Researcher: The target is an RNA polymerase sigma subunit from Bacillus, possibly just one domain of it, and the binder is a nanobody.

Target sequence: MGSATNRPDQHRKYEADYKLNDSEGVRSLLRDYHKLCHSRINGDYAASDILLDLEDAIDAAMLTALQKRALTLIYIEDLTQREAADEMGIERSVVSKHVTAAVNKIAEIYAYWADRGEGYCVN

Starting nanobody: QLQLVESGGGLVQAGGSLRLSCTASGSPEAMGWFRQGPGKEREFVAVILVVGGKTYYVDSVKGRFTISRDNAKNTLYLQMNSLKSEDTAVYYCAAAEFAFFFFDYWGKGTRVTVSS

Folding the sequences together gives this model.
């Protein structure tokens, strides 16, 4: 009830701040992940809404298991590319390719949501 | 499927210490402690990411509480030092399959009472 009344304005503000329809905007959001998590734990509803939307975008992006794993290890678990490569048992360059693909897919979802055209952006 | 069992709650004097434990029956990506004081909403206390071990704390407990995990025992801990009366609450263990702090699995809670 209460948090729902504030979400639309906060979503639009943060979308402008990060330009989430672009891969560099998505990377900026992911780099801020830990700051947003700290804010959420301390009661920042805007940070909570951003993280919820990111979760929804990741779900809609239908990432492969390797893409989701690489994204998680790099941006969420805060591992270096070498550490993530070791954890995954693959080359560092392959980790980078998975992250790039994941970021691009997520940006496509945000771009789709921002486009208020024929039908699938309204909800 | 994922089950969480807390223990370690009790009555303790202000300034004292207490250690909460939570045993999990699965492999979550994040685990955490929440608390609900009398007449208050449930709030975050601390969260740990399982793979990298990164931790997060609500500001009011930072420096006094330590979250940790024993991977071999699949057990989450909360070491609570320098306890204050405002720490009185039911403490809940929680787990998330996704590390964005949207917790789907909850324990039944363990009561902590801090007396002055």
């Amino acid at each position: 009830m209460g948090s729902a009344t504030n979400r639309p304005d906060q979503h639009r503000k943060y979308e402008a701040d990060y330009k989430l329809n672009d891969s560099e905007g998505v990377r900026s959001l992911l780099r801020d992940y830990h700051k947003l998590c700290h804010s959420r734990i301390n009661g920042d509803y805007a940070a909570s809404d951003i993280l919820l939307d990111l979760e929804d975008a990741i779900d809609a992006a239908m990432l492969t298991a390797l893409q989701k794993r690489a994204l998680t290890l790099i941006y969420i678990e805060d591992l270096t590319q070498r550490e993530a490569a070791d954890e995954m048992g693959i080359e560092r360059s392959v980790v980078s390719k998975h992250v790039t693909a994941a970021v691009n897919k997520i940006a496509e979802i945000y771009a789709y949501w921002a486009d208020r055209g024929e039908g699938y952006c309204v909800n | 499927q994922l089950q969480l069992v807390e223990s370690g709650g009790g009555l303790v004097q202000a300034g004292g210490s207490l250690r909460l434990s939570c045993t999990a029956s699965g492999s979550p990506e994040a685990m955490g402690w929440f608390r609900q004081g009398p007449g208050k909403e449930r709030e975050f206390v601390a969260v740990i990411l399982v793979v990298g071990g990164k931790t997060y704390y609500v500001d009011s407990v930072k420096g006094r509480f330590t979250i940790s995990r024993d991977n071999a025992k699949n057990t989450l801990y909360l070491q609570m030092n320098s306890l204050k009366s405002e720490d009185t609450a039911v403490y809940y263990c929680a787990a998330a399959e996704f590390a964005f702090f949207f917790f789907d699995y909850w324990g039944k809670g363990t009561r902590v009472t801090v007396s002055s």

What is the site like?

Modeller: It is mostly helical, with hydrophobic side chains lying among charged and polar ones. All structures and changes in binding here are predicted, not measured. Residues are numbered sequentially along each chain, without an antibody numbering scheme. Each trial is compared with the working design, the best one up to that point.

Researcher: The first trial combines E29T, V51Y and A99L, one in each CDR loop. What happens?

Modeller: Predicted binding is weaker. T29 rests against target E77, Y51 reaches beyond E77 to L73 and E87, and L99 gains packing but loses the backbone hydrogen bond to target Y33. The nanobody's framework also loses contacts with target R40 and I41. No single mutation can be blamed.

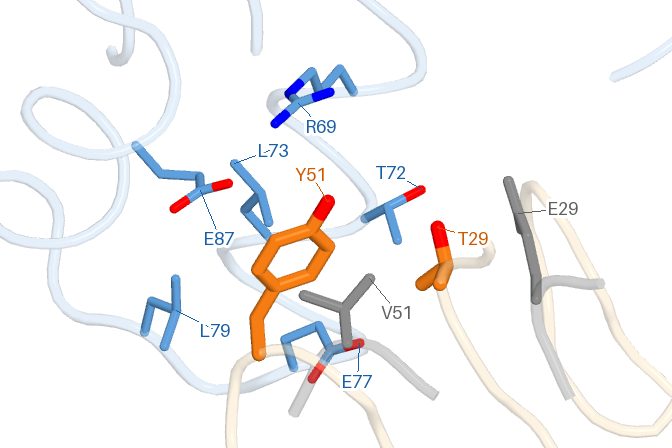
V51Y and E29T near target T72, L73, E77 and E87, with old side chains gray, new ones orange and target residues blue. The close-ups each come from a single predicted structure, whose polar contacts are dashed; some don't hold up in repeat predictions, and the text doesn't count them.

Researcher: What about F98D with A99V, both in CDR3?

Modeller: Predicted binding is much weaker, and no reliable pose emerges. F98 normally lies against target I58 and K68. Aspartate would give up that nonpolar surface, though the valine may contribute to the loss.

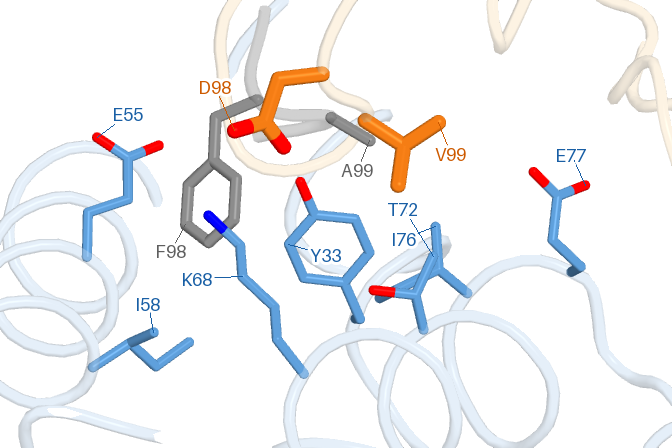
A99V and F98D beside target Y33, I58 and K68.

Researcher: And F100N alone, in the same loop?

Modeller: It greatly weakens predicted binding. F100 sits among target Y33, L54, I58 and I76. The variant cannot be placed with confidence, but a small polar amide is plausibly a poor fit for that hydrophobic pocket.

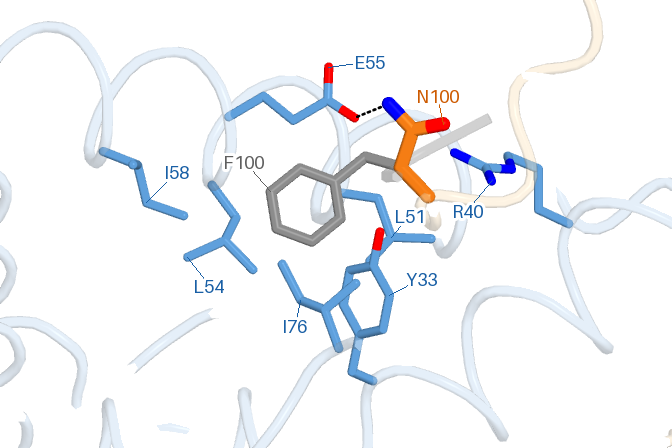
F100N among target Y33, L54, I58 and I76.

Researcher: How do G52S, F100W and F102R fare together?

Modeller: Predicted binding is about the same, so the starting design stays. S52, in CDR2, adds a side-chain hydrogen bond to target E77. W100 keeps target I58 and I76 but loses Y33 and L54, while R102 trades packing for a salt bridge with target D59. Gains and losses may cancel.

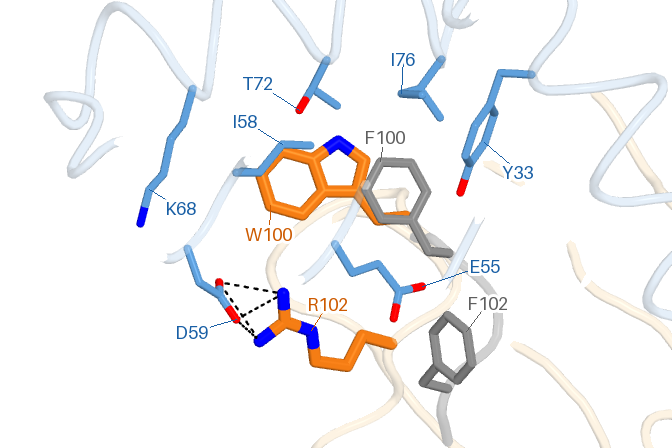
F100W and F102R with target I58, D59 and I76.

Researcher: Suppose G52S comes with F98D instead?

Modeller: Again predicted binding hardly moves, and neither mutation is kept. S52 makes the same extra bond, whereas D98 loses the ring's packing and sits near the like charge of target E55. The serine might be offsetting a cost there.

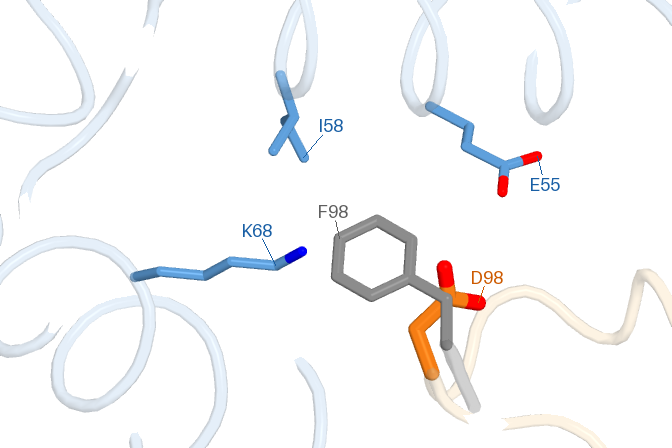
F98D near target E55, I58 and K68.

Researcher: What does Y56T do, on the strand leaving CDR2?

Modeller: It weakens predicted binding. Y56 hydrogen-bonds to target H34 and lies against H34, C37 and I41. Threonine retains a hydroxyl but is probably too short to cover that surface, although its pose is uncertain.

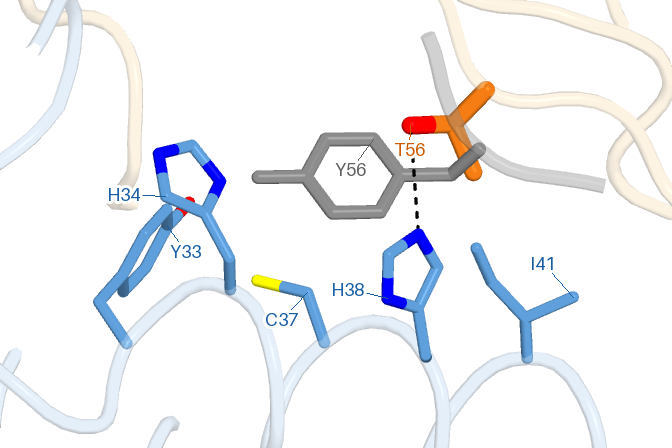
Y56T facing target H34, C37 and I41.

Researcher: And Y56S?

Modeller: Predicted binding is much weaker than the working design's, also without a dependable pose. Serine offers even less surface than threonine, which suggests that a hydroxyl alone cannot stand in for the ring.

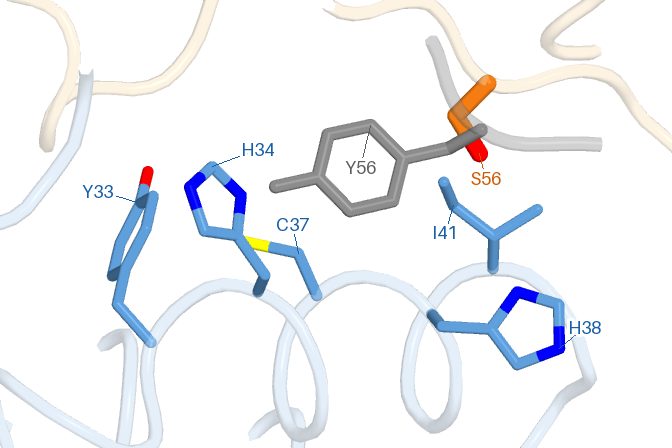
Y56S facing target H34, C37 and I41.

Researcher: What comes of L49Y and G52S in CDR2, together with F102L?

Modeller: Predicted binding is stronger, and this becomes the working design. Y49 keeps leucine's contact with target I76 and also reaches H34, while S52 adds its bond to target E77. L102 has no lasting contact where phenylalanine lay against target R40, L51, L52 and E55. Elsewhere, binder E29 gains a hydrogen bond to target T72, and some framework packing disappears. The CDR2 contacts offer a plausible explanation, but the three mutations are not separated.

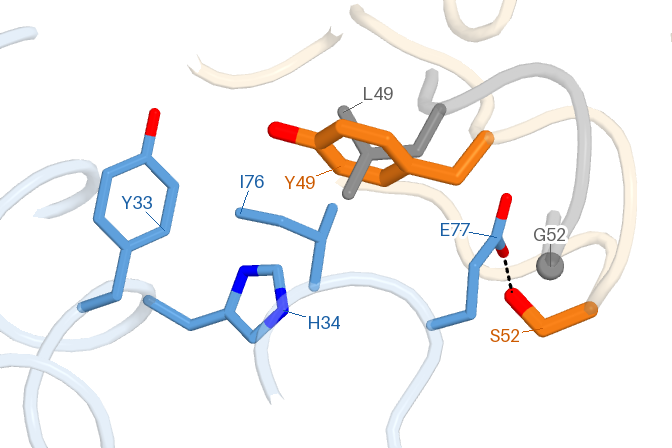
L49Y and G52S with target H34, I76 and E77.

Researcher: How does F98D alone behave on this background?

Modeller: Predicted binding becomes much weaker, with no trustworthy pose. Losing the ring's contact with target I58 and K68 is a likely cause. Yet the same mutation is tolerated alongside G52S in the starting design, so its cost seems to depend on the surrounding sequence.

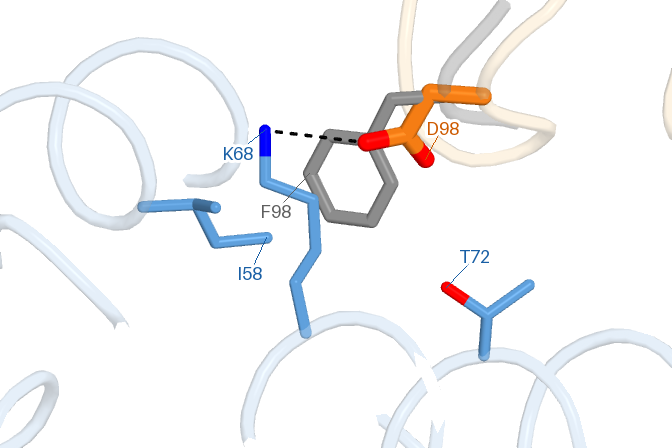
F98D beside target I58, K68 and T72.

Researcher: And if F98D is paired with the reversal Y49L?

Modeller: That gives weaker predicted binding than the working design. D98 forms a salt bridge with target K68, while L49 touches target I76 and E77 but not H34, and binder E29 loses its bond to target T72. The drop is smaller than with F98D alone, so leucine at 49 may allow a pose that better accommodates the aspartate.

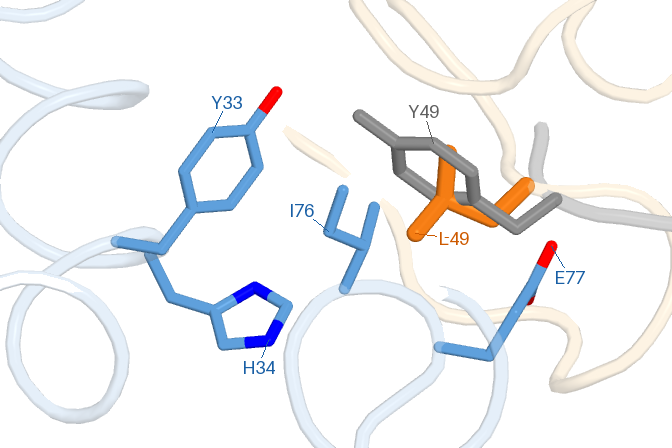
Y49L near target H34, I76 and E77.

Researcher: What about V50E, F100N and F101L?

Modeller: Predicted binding is much weaker, and the variant has no well-defined pose. In the working design, F100 nestles among target L30, Y33, I58, L71 and I76, and F101 lies on target E55, I58 and D59. F100N is already costly alone in the starting design, and E50 might add repulsion from target E77.

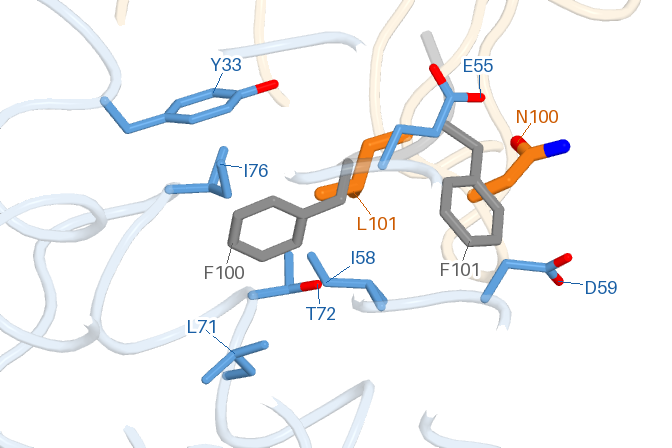
F100N and F101L laid onto the earlier design's pose, near target Y33, I58, D59 and I76.

Researcher: How does the trial with Y49R, V51W and F98Y turn out?

Modeller: It leaves predicted binding far weaker. Three packing positions change together: Y49 against target H34 and I76, V51 against L73, E77 and E87, and F98 against I58 and K68. Added charge or bulk could disturb these, but without a reliable pose the cause stays open.

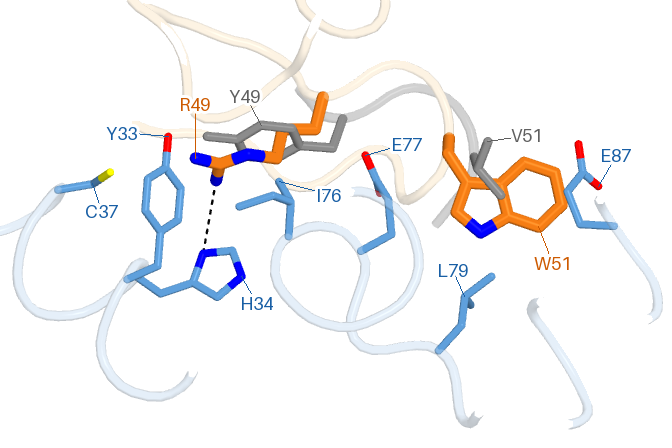
V51W and Y49R with target H34, I76, E77 and E87.

Researcher: And Y49L, F100W and F101K?

Modeller: Predicted binding is weaker. W100 fills the pocket extensively and hydrogen-bonds to target T72, and K101 forms a salt bridge with target D59, while L49 gives up target H34. The contacts do not readily explain the result, and a more extensive set of them is no guarantee of improvement.

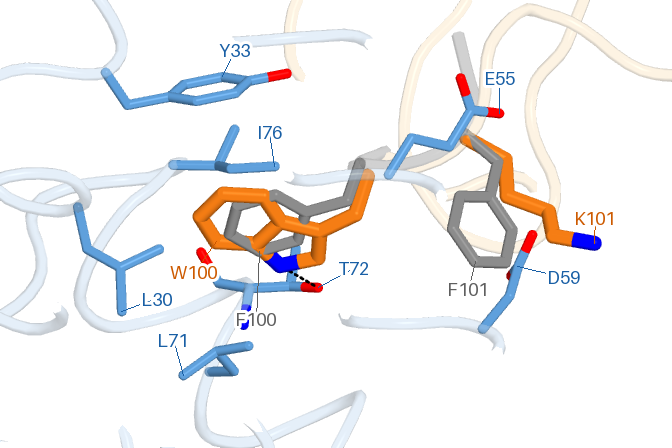
F100W and F101K among target Y33, D59, T72 and I76.

Researcher: Y49F removes only a hydroxyl. Does that matter?

Modeller: Yes, predicted binding weakens. F49 still meets target H34 and I76, but the hydrogen bond from binder E29 to target T72 is lost. The hydroxyl may help indirectly, since it has no evident bonding partner on the target.

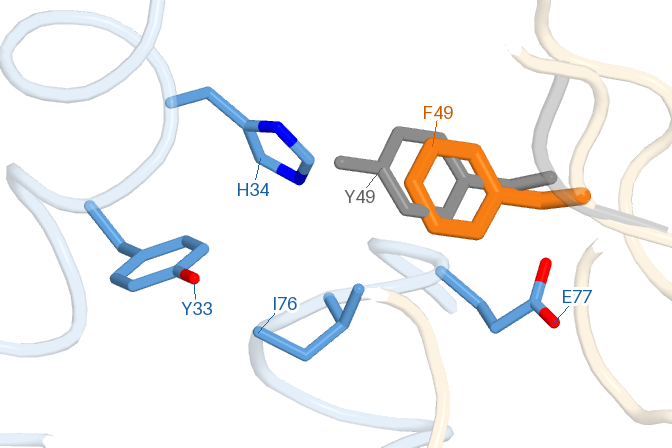
Y49F beside target H34 and I76.

Researcher: What about another ring there, Y49H?

Modeller: Predicted binding is much weaker, and the placement becomes uncertain. Histidine is smaller and more polar than tyrosine, so it may span target H34 and the hydrophobic I76 poorly.

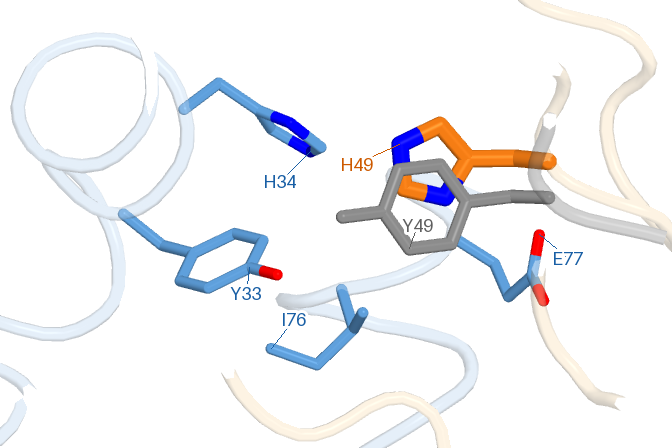
Y49H beside target H34 and I76.

Researcher: What follows from Y56S, F100A and L102E?

Modeller: Much weaker predicted binding. S56 loses hold of target H34, A100 only grazes target Y33 and I76, and E102 brings a negative charge against target E55. Lost packing, an emptied pocket and repulsion could each contribute.

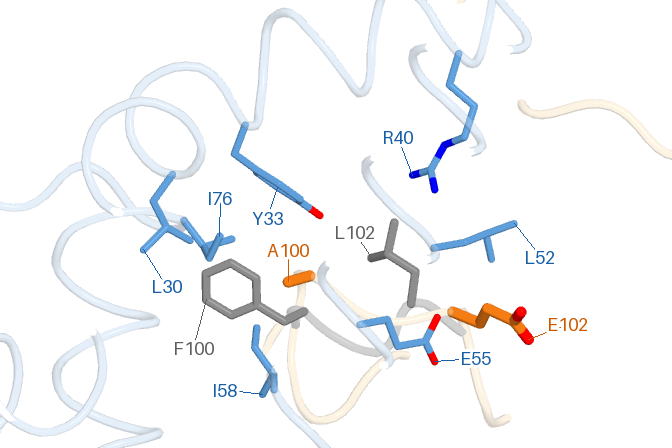
F100A and L102E near target Y33, E55 and I76.

Researcher: And F101R by itself?

Modeller: Predicted binding is stronger, so R101 joins the working design. Phenylalanine lies against target E55, I58 and D59, a largely acidic patch. Arginine replaces that packing with a salt bridge to target D59, and the matching charge probably explains the gain. Lysine makes the same bridge in an earlier, unsuccessful combination, where the other mutations obscure its effect.

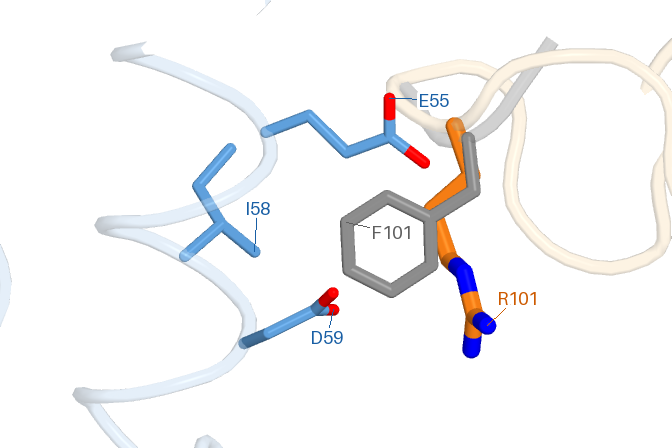
F101R with target E55, I58 and D59.

Researcher: How do Y49F, Y56V and A99W compare with that?

Modeller: Predicted binding is far weaker, with no convincing pose. Y49F is unfavorable alone, valine removes the ring lying on target H34, and tryptophan may crowd the spot where A99 meets target I76. Their shares are unknown.

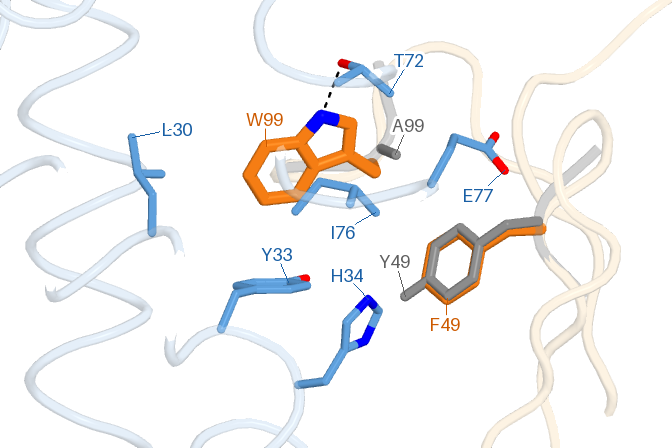
A99W and Y49F near target Y33, H34 and I76.

Researcher: What about Y56H with L102F?

Modeller: The pair strengthens predicted binding, and both are kept. H56 preserves the packing on target H34 and adds a hydrogen bond that Y56 lacks in this background. F102, the starting residue, makes the same backbone bond to target E55 as L102 does by this stage. Binder K54 regains contact with target H34, and binder D59 with target N42. Neither mutation can take sole credit.

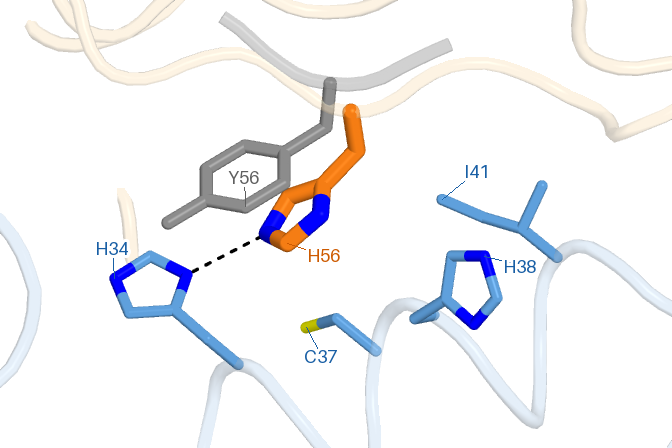
Y56H facing target H34, C37, H38 and I41.

Researcher: Which design is best overall?

Modeller: That one. It differs from the start by L49Y, G52S, Y56H and F101R. Its predicted binding is much stronger than the starting design's, and its interface is modelled with confidence.

Final nanobody: QLQLVESGGGLVQAGGSLRLSCTASGSPEAMGWFRQGPGKEREFVAVIYVVSGKTHYVDSVKGRFTISRDNAKNTLYLQMNSLKSEDTAVYYCAAAEFAFRFFDYWGKGTRVTVSS

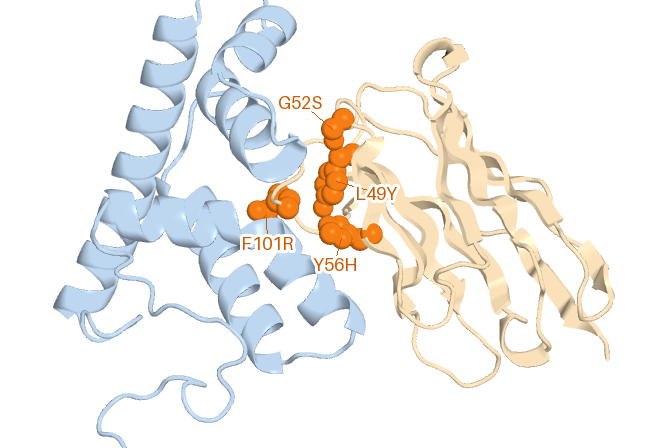
The whole final complex, with the target pale blue, the binder pale orange and side chains that differ from the start as orange spheres.

Researcher: So what does this target want from a binder?

Modeller: In CDR3, the predictions favor phenylalanine at 100 for the hydrophobic pocket around target Y33, I58 and I76, another at 98 against target I58 and K68, and arginine at 101 opposite target D59. Alanine remains at 99, though larger residues there appear only in combinations. Position 102 contributes through its backbone, and its side-chain preference is unclear.

Around CDR2, they favor tyrosine at 49 across target H34 and I76, and a ring able to hydrogen-bond to H34 at 56. Binder residues 50 to 52 hold target E77 through their backbone, joined by the serine hydroxyl at 52, while binder K54 pairs with target D78. In CDR1, E29 engages target R69 and T72.

The predictions argue against small or polar residues at 100, short side chains at 56, phenylalanine or histidine at 49 and, in most backgrounds, aspartate at 98. Acidic side chains near target E55 or E77 also look best avoided, although that evidence comes from combined mutations.